# Mutating a minibinder against the ferric uptake regulation protein

An arginine, long and positively charged, projected from a helix at the site studied here on the ferric uptake regulation protein, an iron-responsive gene regulator from Pseudomonadota. Facing it was a minibinder of 72 residues. Every structure and every effect on binding described below was computed, not measured.

Target sequence: MSTTNAPTQATSPLDEIKNSGLKATGPRLKILEIFQKSQERHLSAEDVYRLLIQQESDVGLATVYRVLTQFEQAGLLRRSNFNNDKAIYELELGQHHDHLVCLDCGHVEEFFDPNIEKIQSNIATTKGYHLVDHALSLYGHCSKPDCCNKK

Starting binder sequence: PKVKRFEVEPGLFRLDDGREYWRVTFIISEYLSDEEMERKVRQEFGVQEDETVEIRVIERNPSEVKAYVFIN

A model of the two together, with the target as the first chain:
Amino acid sequence: MSTTNAPTQATSPLDEIKNSGLKATGPRLKILEIFQKSQERHLSAEDVYRLLIQQESDVGLATVYRVLTQFEQAGLLRRSNFNNDKAIYELELGQHHDHLVCLDCGHVEEFFDPNIEKIQSNIATTKGYHLVDHALSLYGHCSKPDCCNKK
Amino acid sequence: PKVKRFEVEPGLFRLDDGREYWRVTFIISEYLSDEEMERKVRQEFGVQEDETVEIRVIERNPSEVKAYVFIN
Repeated sequence: MSTTNAPTQATSPLDEIKNSGLKATGPRLKILEIFQKSQERHLSAEDVYRLLIQQESDVGLATVYRVLTQFEQAGLLRRSNFNNDKAIYELELGQHHDHLVCLDCGHVEEFFDPNIEKIQSNIATTKGYHLVDHALSLYGHCSKPDCCNKK
Repeated sequence: PKVKRFEVEPGLFRLDDGREYWRVTFIISEYLSDEEMERKVRQEFGVQEDETVEIRVIERNPSEVKAYVFIN
């Protein structure tokens, strides 16, 4: 009986892109690295473009749109639309979480609550559905003293 | 320059037959040929040599061209 070794973890943007089935190009490497290194986990295409300009990259906005879409389709990124028609992207890490969105500044905070998950599952079962997935976004006004630079 | 500005609508769109495309607008100062449109698209999207581009013009005005772009 053979023993299967633990899966090798992908550690570089190059390996992540190749394992997804995409060719590694300069723009793809730069954009994935932005998501891997960014302190902010939720970035719009415009945010990515701004960061690329700060790095003195010559990657155009249309290229950014195309790469982000390719990464979403390949499972490297997850795309969300919150409150507005602007798409927000984040690394697809396989972990589920929900989002709280500040209507004043647009800040997005992650959360997970097992009780909410249980309620959602029970609702689906009661109504005769086999629940496959969900997306929950809560919209409000942050009451924290330092949010949106309120006094 | 013949193309003053190149605009891409955010999002990938899909035809009923499943083909995916980008919606683009060329802001122009003079007539833009099909060859010039393809060259601009390849530049703006970073299209590789082994990829093909199809451009379907939707609307052509003296100051702008609207098109669908398919990249494979």

That arginine was the target's Arg66, with Ala62, Thr63, Tyr65 and Thr69 as helical neighbors and Lys23 in a nearby loop. Each new design mutated the best binder so far, called the working design, and was compared with it.

## Glutamate 51 to valine

Mutating glutamate 51 to valine was predicted to destabilize the complex severely. From a binder loop, Glu51 had formed a salt bridge with the target's Arg66. Valine offered no charge to pair with the arginine, and the design could not be placed reliably on the target.

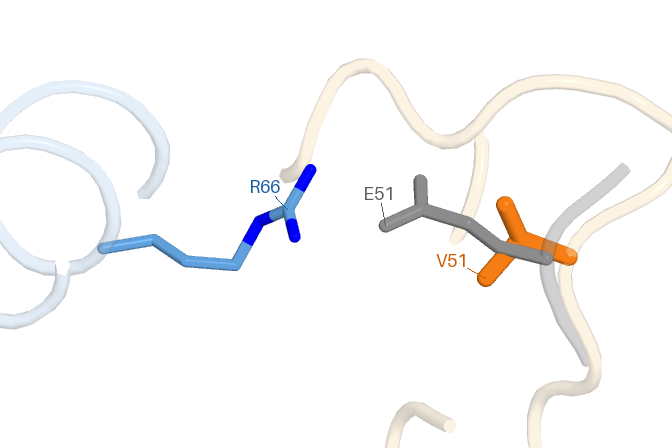
Glutamate 51 to valine, overlaid on the earlier pose near Arg66, with the old side chain in gray, the new one in orange and target residues in blue. Dashes in these pictures mark polar contacts in a single prediction; only those that persist from model to model count as bonds in the text.

## Glutamate 51 to tyrosine

With glutamate 51 changed to tyrosine, the design underperformed badly in silico, and its position was again uncertain. Tyrosine can hydrogen bond and stack against arginine, but it is neutral. Both results suggested that the target's Arg66 needed a negative partner here, so Glu51 stayed.

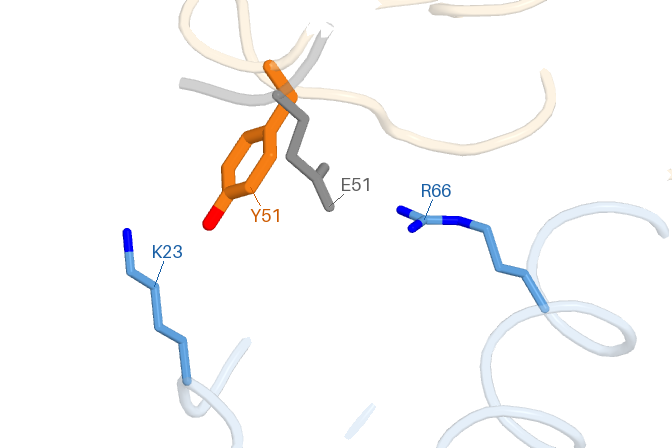
Glutamate 51 to tyrosine, overlaid on the earlier pose beside the target's Lys23 and Arg66.

## Valine 8 to methionine

Changing valine 8 to methionine was expected to reduce affinity. Val8, on the binder's first strand, had rested against the target's Ala62 and Tyr65, whereas the mutant had no dependable binding pose. Methionine is also hydrophobic, so its extra length and flexibility were the likelier problem.

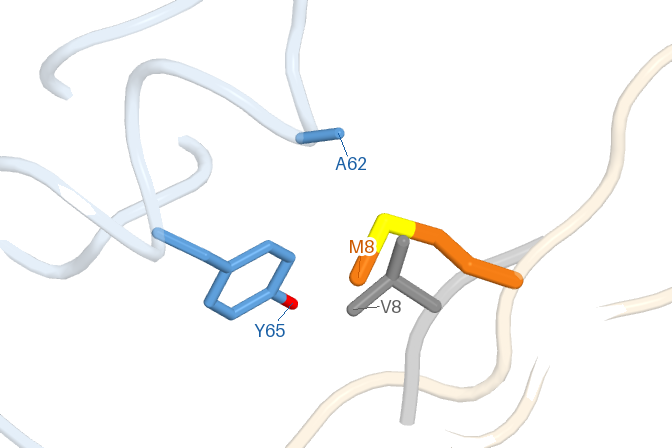
Valine 8 to methionine, with the target's Ala62 and Tyr65.

## Tryptophan 22 to tyrosine

Mutating tryptophan 22 to tyrosine sharply destabilized the predicted complex, leaving no convincing arrangement of the two proteins. From the binder's third strand, Trp22 had lain across the target's Tyr65, Arg66 and Thr69. A single ring probably could not cover the surface that the fused rings of tryptophan had spanned.

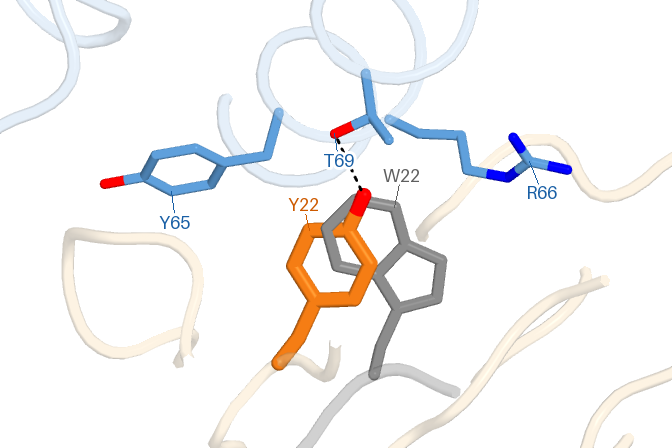
Tryptophan 22 to tyrosine, with the target's Tyr65, Arg66 and Thr69.

## Isoleucine 71 to phenylalanine

The design with isoleucine 71 changed to phenylalanine underperformed in silico. Both side chains, on the binder's fifth strand, leaned on the target's Arg66, but other contacts moved. The binder's Glu20 traded a hydrogen bond with target Gln73 for a salt bridge with target Arg79, and its Glu51 gained a salt bridge with target Arg28 and a hydrogen bond with target Gln70.

Meanwhile the binder's Pro10 and Leu12 came away from the target's Tyr65 and Thr69, respectively. The larger ring seemed to have shifted the binder, and the new polar contacts apparently did not repay what was lost.

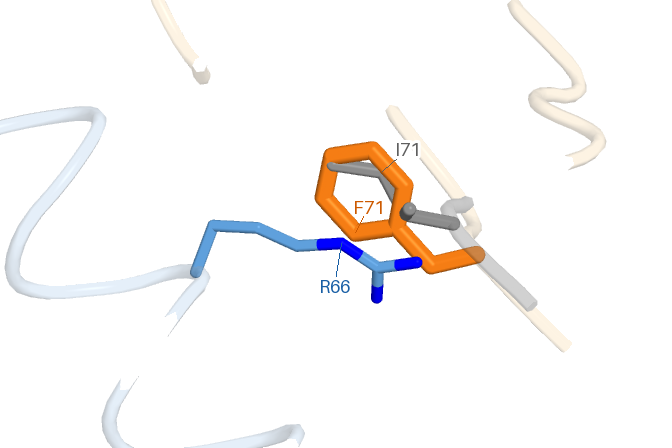
Isoleucine 71 to phenylalanine at the target's Arg66, with the old binder overlaid on the new pose.

## Aspartate 50 to alanine

A large drop in affinity was expected from mutating aspartate 50 to alanine. In the binder's loop, Asp50 had made a salt bridge with the target's Lys23. Alanine's methyl group could not replace it, which may explain why no trustworthy pose emerged.

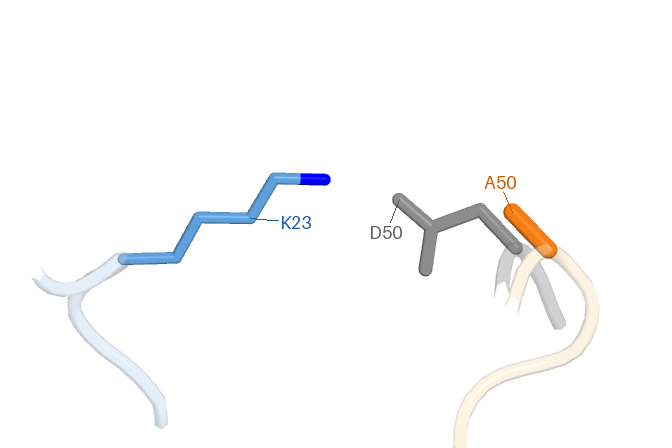
Aspartate 50 to alanine, overlaid on the earlier pose near the target's Lys23.

## Tryptophan 22 to phenylalanine

Changing tryptophan 22 to phenylalanine was predicted to destabilize the complex greatly. The packing against the target's Tyr65, Arg66 and Thr69 gave way to an uncertain pose. A single ring had now fallen short with and without a hydroxyl, pointing to the size and shape of tryptophan as what mattered. The starting binder remained the working design.

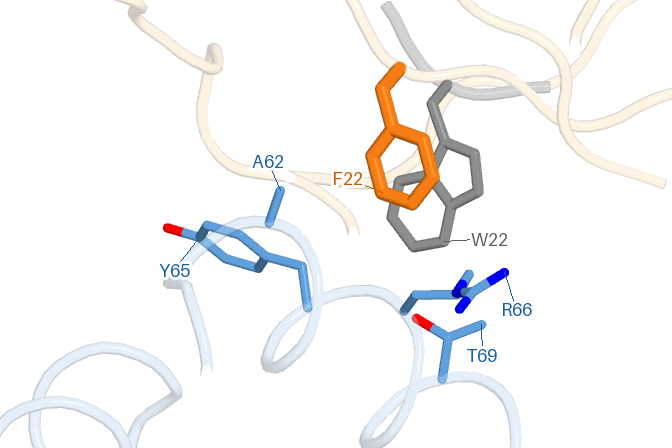
Tryptophan 22 to phenylalanine, with the target's Ala62, Tyr65, Arg66 and Thr69.

## Valine 41 to alanine

The design carrying valine 41 to alanine outperformed the working design in silico and replaced it. Neither residue, in the binder's first helix, made a lasting contact with the target, so contacts did not explain the gain. Alanine favors helices more than valine does, and it might have steadied the stretch leading to the binder's Glu44 and Phe45, which did meet the target.

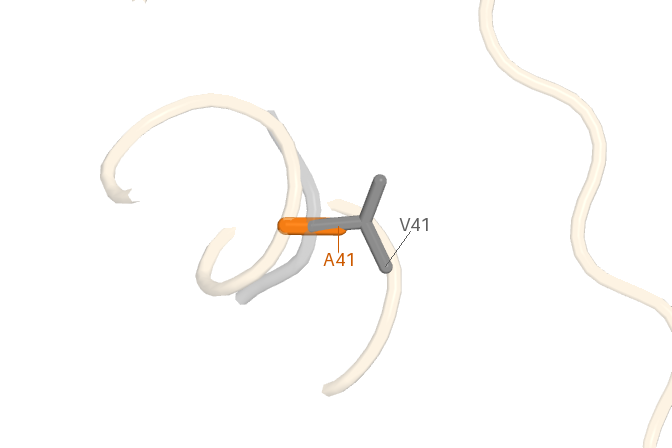
Valine 41 to alanine, with no target residue near enough to be drawn.

## Glutamate 44 to leucine and phenylalanine 45 to histidine

Together, glutamate 44 to leucine and phenylalanine 45 to histidine were expected to reduce affinity steeply. The binder's Glu44 had hydrogen bonded through its backbone to the target's Thr63. Its neighbor Phe45 had nestled against the target's Ala62 and Arg66, with a backbone hydrogen bond to the latter. The mutant had no reliable pose. Histidine's smaller, polar ring may have packed poorly, though either mutation could have been responsible.

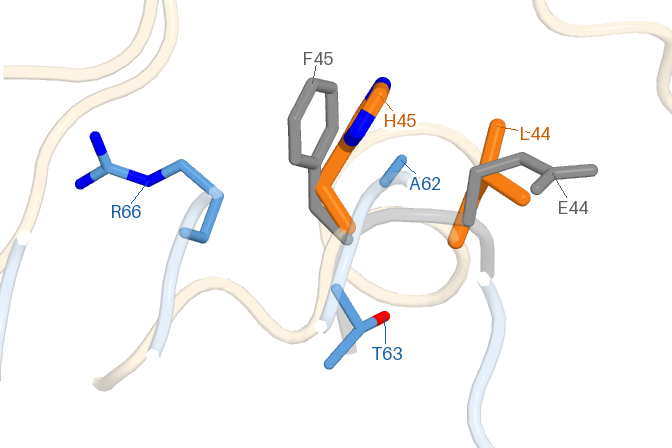
Glutamate 44 to leucine and phenylalanine 45 to histidine, with the target's Ala62, Thr63 and Arg66.

## Valine 8 to glutamine and phenylalanine 45 to leucine

Pairing valine 8 to glutamine with phenylalanine 45 to leucine gave a design that underperformed by a wide margin in silico and could not be positioned with confidence. Both original residues had touched the target's Ala62. Glutamine brought a polar amide to that nonpolar contact, while leucine removed an aromatic face from beside the target's Arg66. Their effects could not be separated.

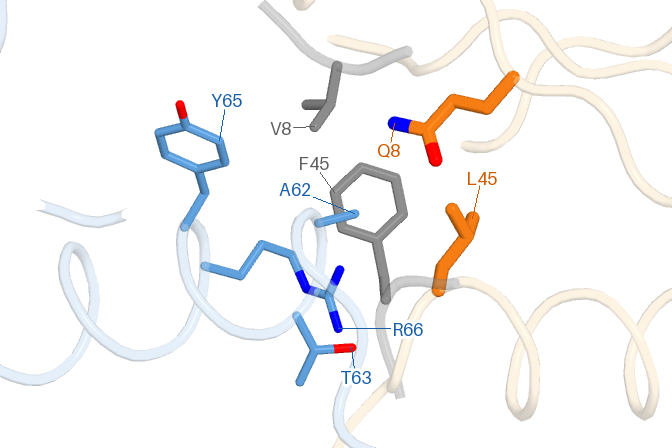
Valine 8 to glutamine and phenylalanine 45 to leucine, with the target's Ala62, Thr63, Tyr65 and Arg66.

## Glutamate 44 to glutamine and aspartate 50 to serine

Mutating glutamate 44 to glutamine and aspartate 50 to serine was predicted to destabilize the complex heavily, and the binding mode became unclear. Glutamine could in principle have kept the backbone bonds to the target's Thr63, but serine could not form a salt bridge with the target's Lys23. That fitted the earlier alanine result at binder position 50, although losing the charge of Glu44 may also have mattered.

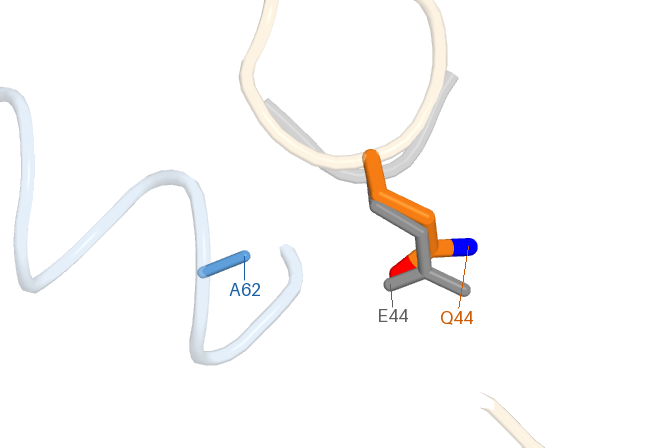
Glutamate 44 to glutamine, with the target's Ala62.

## Valine 8 to proline

Changing valine 8 to proline was expected to enhance affinity. Proline kept valine's contacts with the target's Ala62 and Tyr65 and also reached its Leu61. The compact, rigid ring appeared to fit this shallow hydrophobic patch in a way that the longer methionine had not. Pro8 joined Ala41 in the working design.

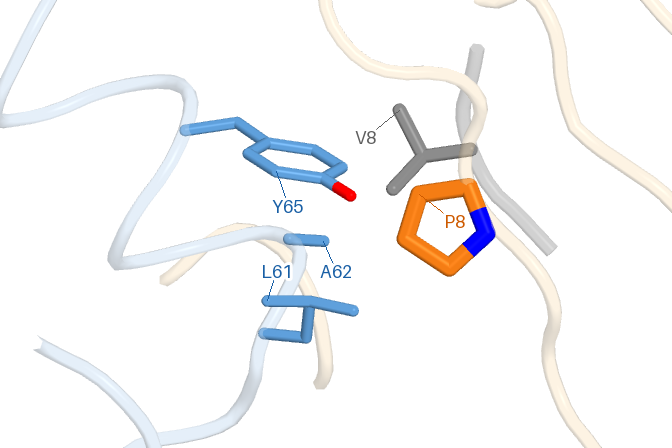
Valine 8 to proline, with the target's Leu61, Ala62 and Tyr65.

## Glutamate 9 to valine

Mutating glutamate 9 to valine left the predicted affinity essentially unchanged. In this binder loop, both side chains only grazed the target's Tyr65, so the added hydrophobicity probably had little to act on. The working design kept Glu9.

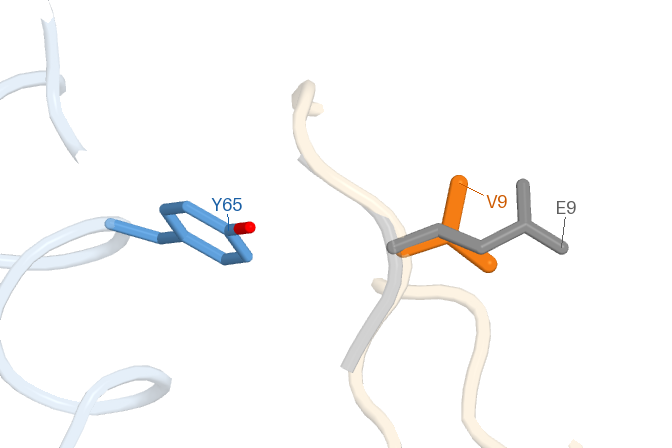
Glutamate 9 to valine, near the target's Tyr65.

## Proline 8 to tyrosine

With proline 8 changed to tyrosine, the design drastically underperformed in silico. Proline's fit against the target's Leu61, Ala62 and Tyr65 gave way to an ill-defined pose. Tyrosine was probably too bulky, consistent with methionine and glutamine, which had also appeared in poorer designs at this position.

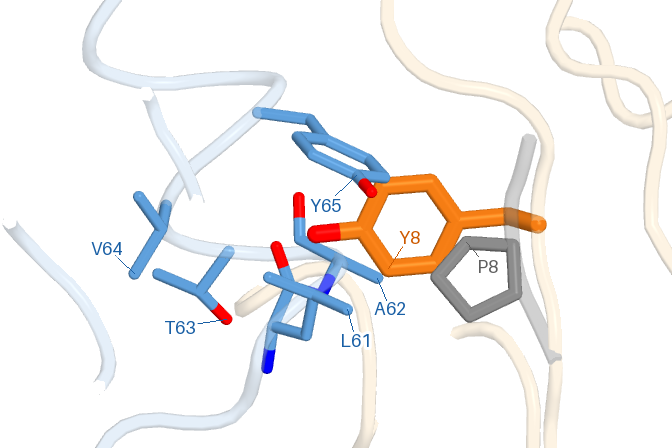
Proline 8 to tyrosine, overlaid on the earlier pose beside the target's Leu61, Ala62, Thr63, Val64 and Tyr65.

## Glycine 46 to aspartate and valine 47 to glutamate

The combination of glycine 46 to aspartate and valine 47 to glutamate was predicted to destabilize the complex. In the working design, the backbone of loop residue Gly46 had hydrogen bonded to the target's Thr63 and Arg66. Aspartate made neither bond and merely rested on Thr63. Binder Glu47, like the valine before it, only brushed Arg66, and the binder's Phe6 lost contact with the target's Ala62. Neither new charge formed a salt bridge, so there was seemingly nothing to offset these losses.

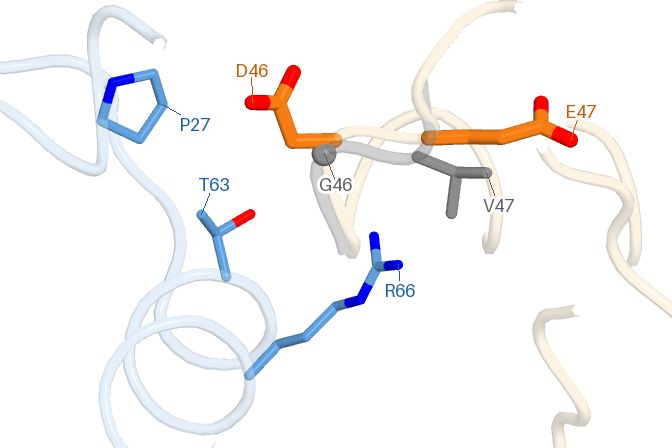
Glycine 46 to aspartate and valine 47 to glutamate, with the target's Pro27, Thr63 and Arg66.

## Glycine 46 to serine and glutamine 48 to glutamate

Mutating glycine 46 to serine and glutamine 48 to glutamate was predicted to stabilize the complex, and both entered the working design. The binder's Ser46 gave up the backbone bond to the target's Arg66, but kept the one to Thr63 and added a side-chain hydrogen bond and packing there.

The binder's Gln48 had scarcely reached the target's Lys23 and Thr25, whereas glutamate formed a salt bridge with the lysine and sat against the threonine. Both mutations gained plausible interactions, so neither could take sole credit.

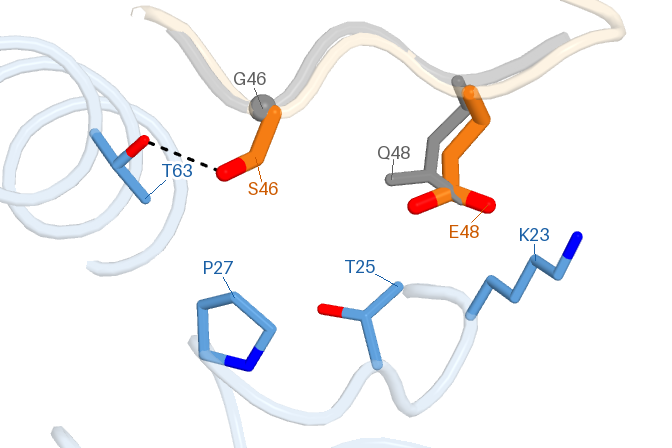
Glycine 46 to serine and glutamine 48 to glutamate, with the target's Lys23, Thr25, Pro27 and Thr63.

## Glutamate 44 to arginine and phenylalanine 45 to aspartate

Affinity was expected to fall sharply with glutamate 44 to arginine and phenylalanine 45 to aspartate, and no credible pose was found. Aspartate might have seemed a natural partner for the target's Arg66, but it removed the ring that had covered that residue and Ala62. Arginine also reversed the charge at binder position 44, beside the target's Thr63. Either change could have upset the interface, and neither was kept.

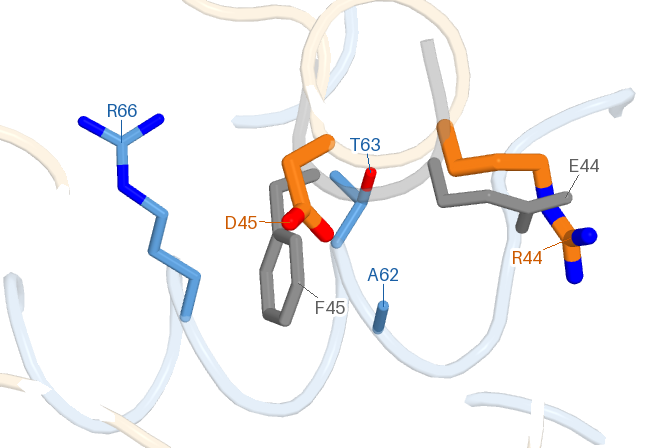
Glutamate 44 to arginine and phenylalanine 45 to aspartate, overlaid on the earlier pose near the target's Ala62, Thr63 and Arg66.

## The resulting binder

The best design combined valine 8 to proline, valine 41 to alanine, glycine 46 to serine and glutamine 48 to glutamate. It far outperformed the starting binder in silico, and its interface was predicted with confidence.

Final binder sequence: PKVKRFEPEPGLFRLDDGREYWRVTFIISEYLSDEEMERKARQEFSVEEDETVEIRVIERNPSEVKAYVFIN

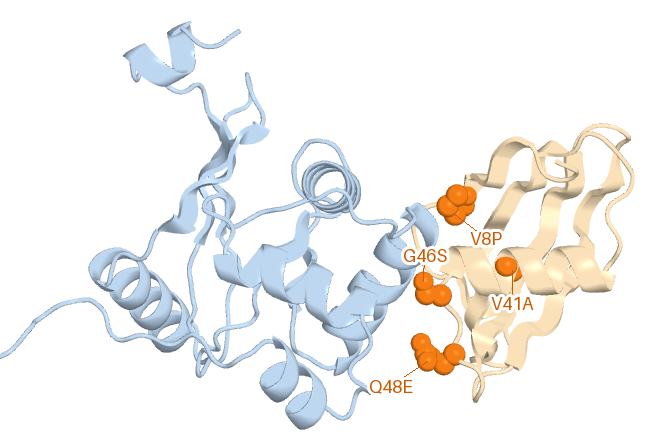
The whole final complex, with the target in pale blue, the binder in pale orange and the side chains that differ from the start as orange spheres.

## What the predictions favored for this target

The predictions favored surrounding the target's Arg66 with both packing and charge, supplied by the binder's Trp22, Phe45, Ile71 and Glu51. Single mutations supported tryptophan at position 22, glutamate at 51 and isoleucine over phenylalanine at 71. The case for an aromatic ring at 45 was less certain, since Phe45 and its neighbor Glu44 were changed only in double mutants.

Along the target's Leu61, Ala62, Tyr65 and Thr69, the models favored close nonpolar contact, with a compact proline at binder position 8 supported by Phe6, Pro10 and Leu12. The target's Thr63 was best met by the backbone of binder Glu44 and a small hydrogen-bonding serine at 46. Near the target's Lys23, acidic side chains were preferred. Binder Glu48 held that salt bridge in the final model, while Asp50 had held it at the start and had not tolerated replacement then. Away from the interface, alanine was preferred to valine at binder position 41.

The changes to avoid, by these predictions, were shrinking the binder's Trp22, enlarging positions 8 or 71, neutralizing Asp50 or Glu51, and adding charges that had no partner within reach.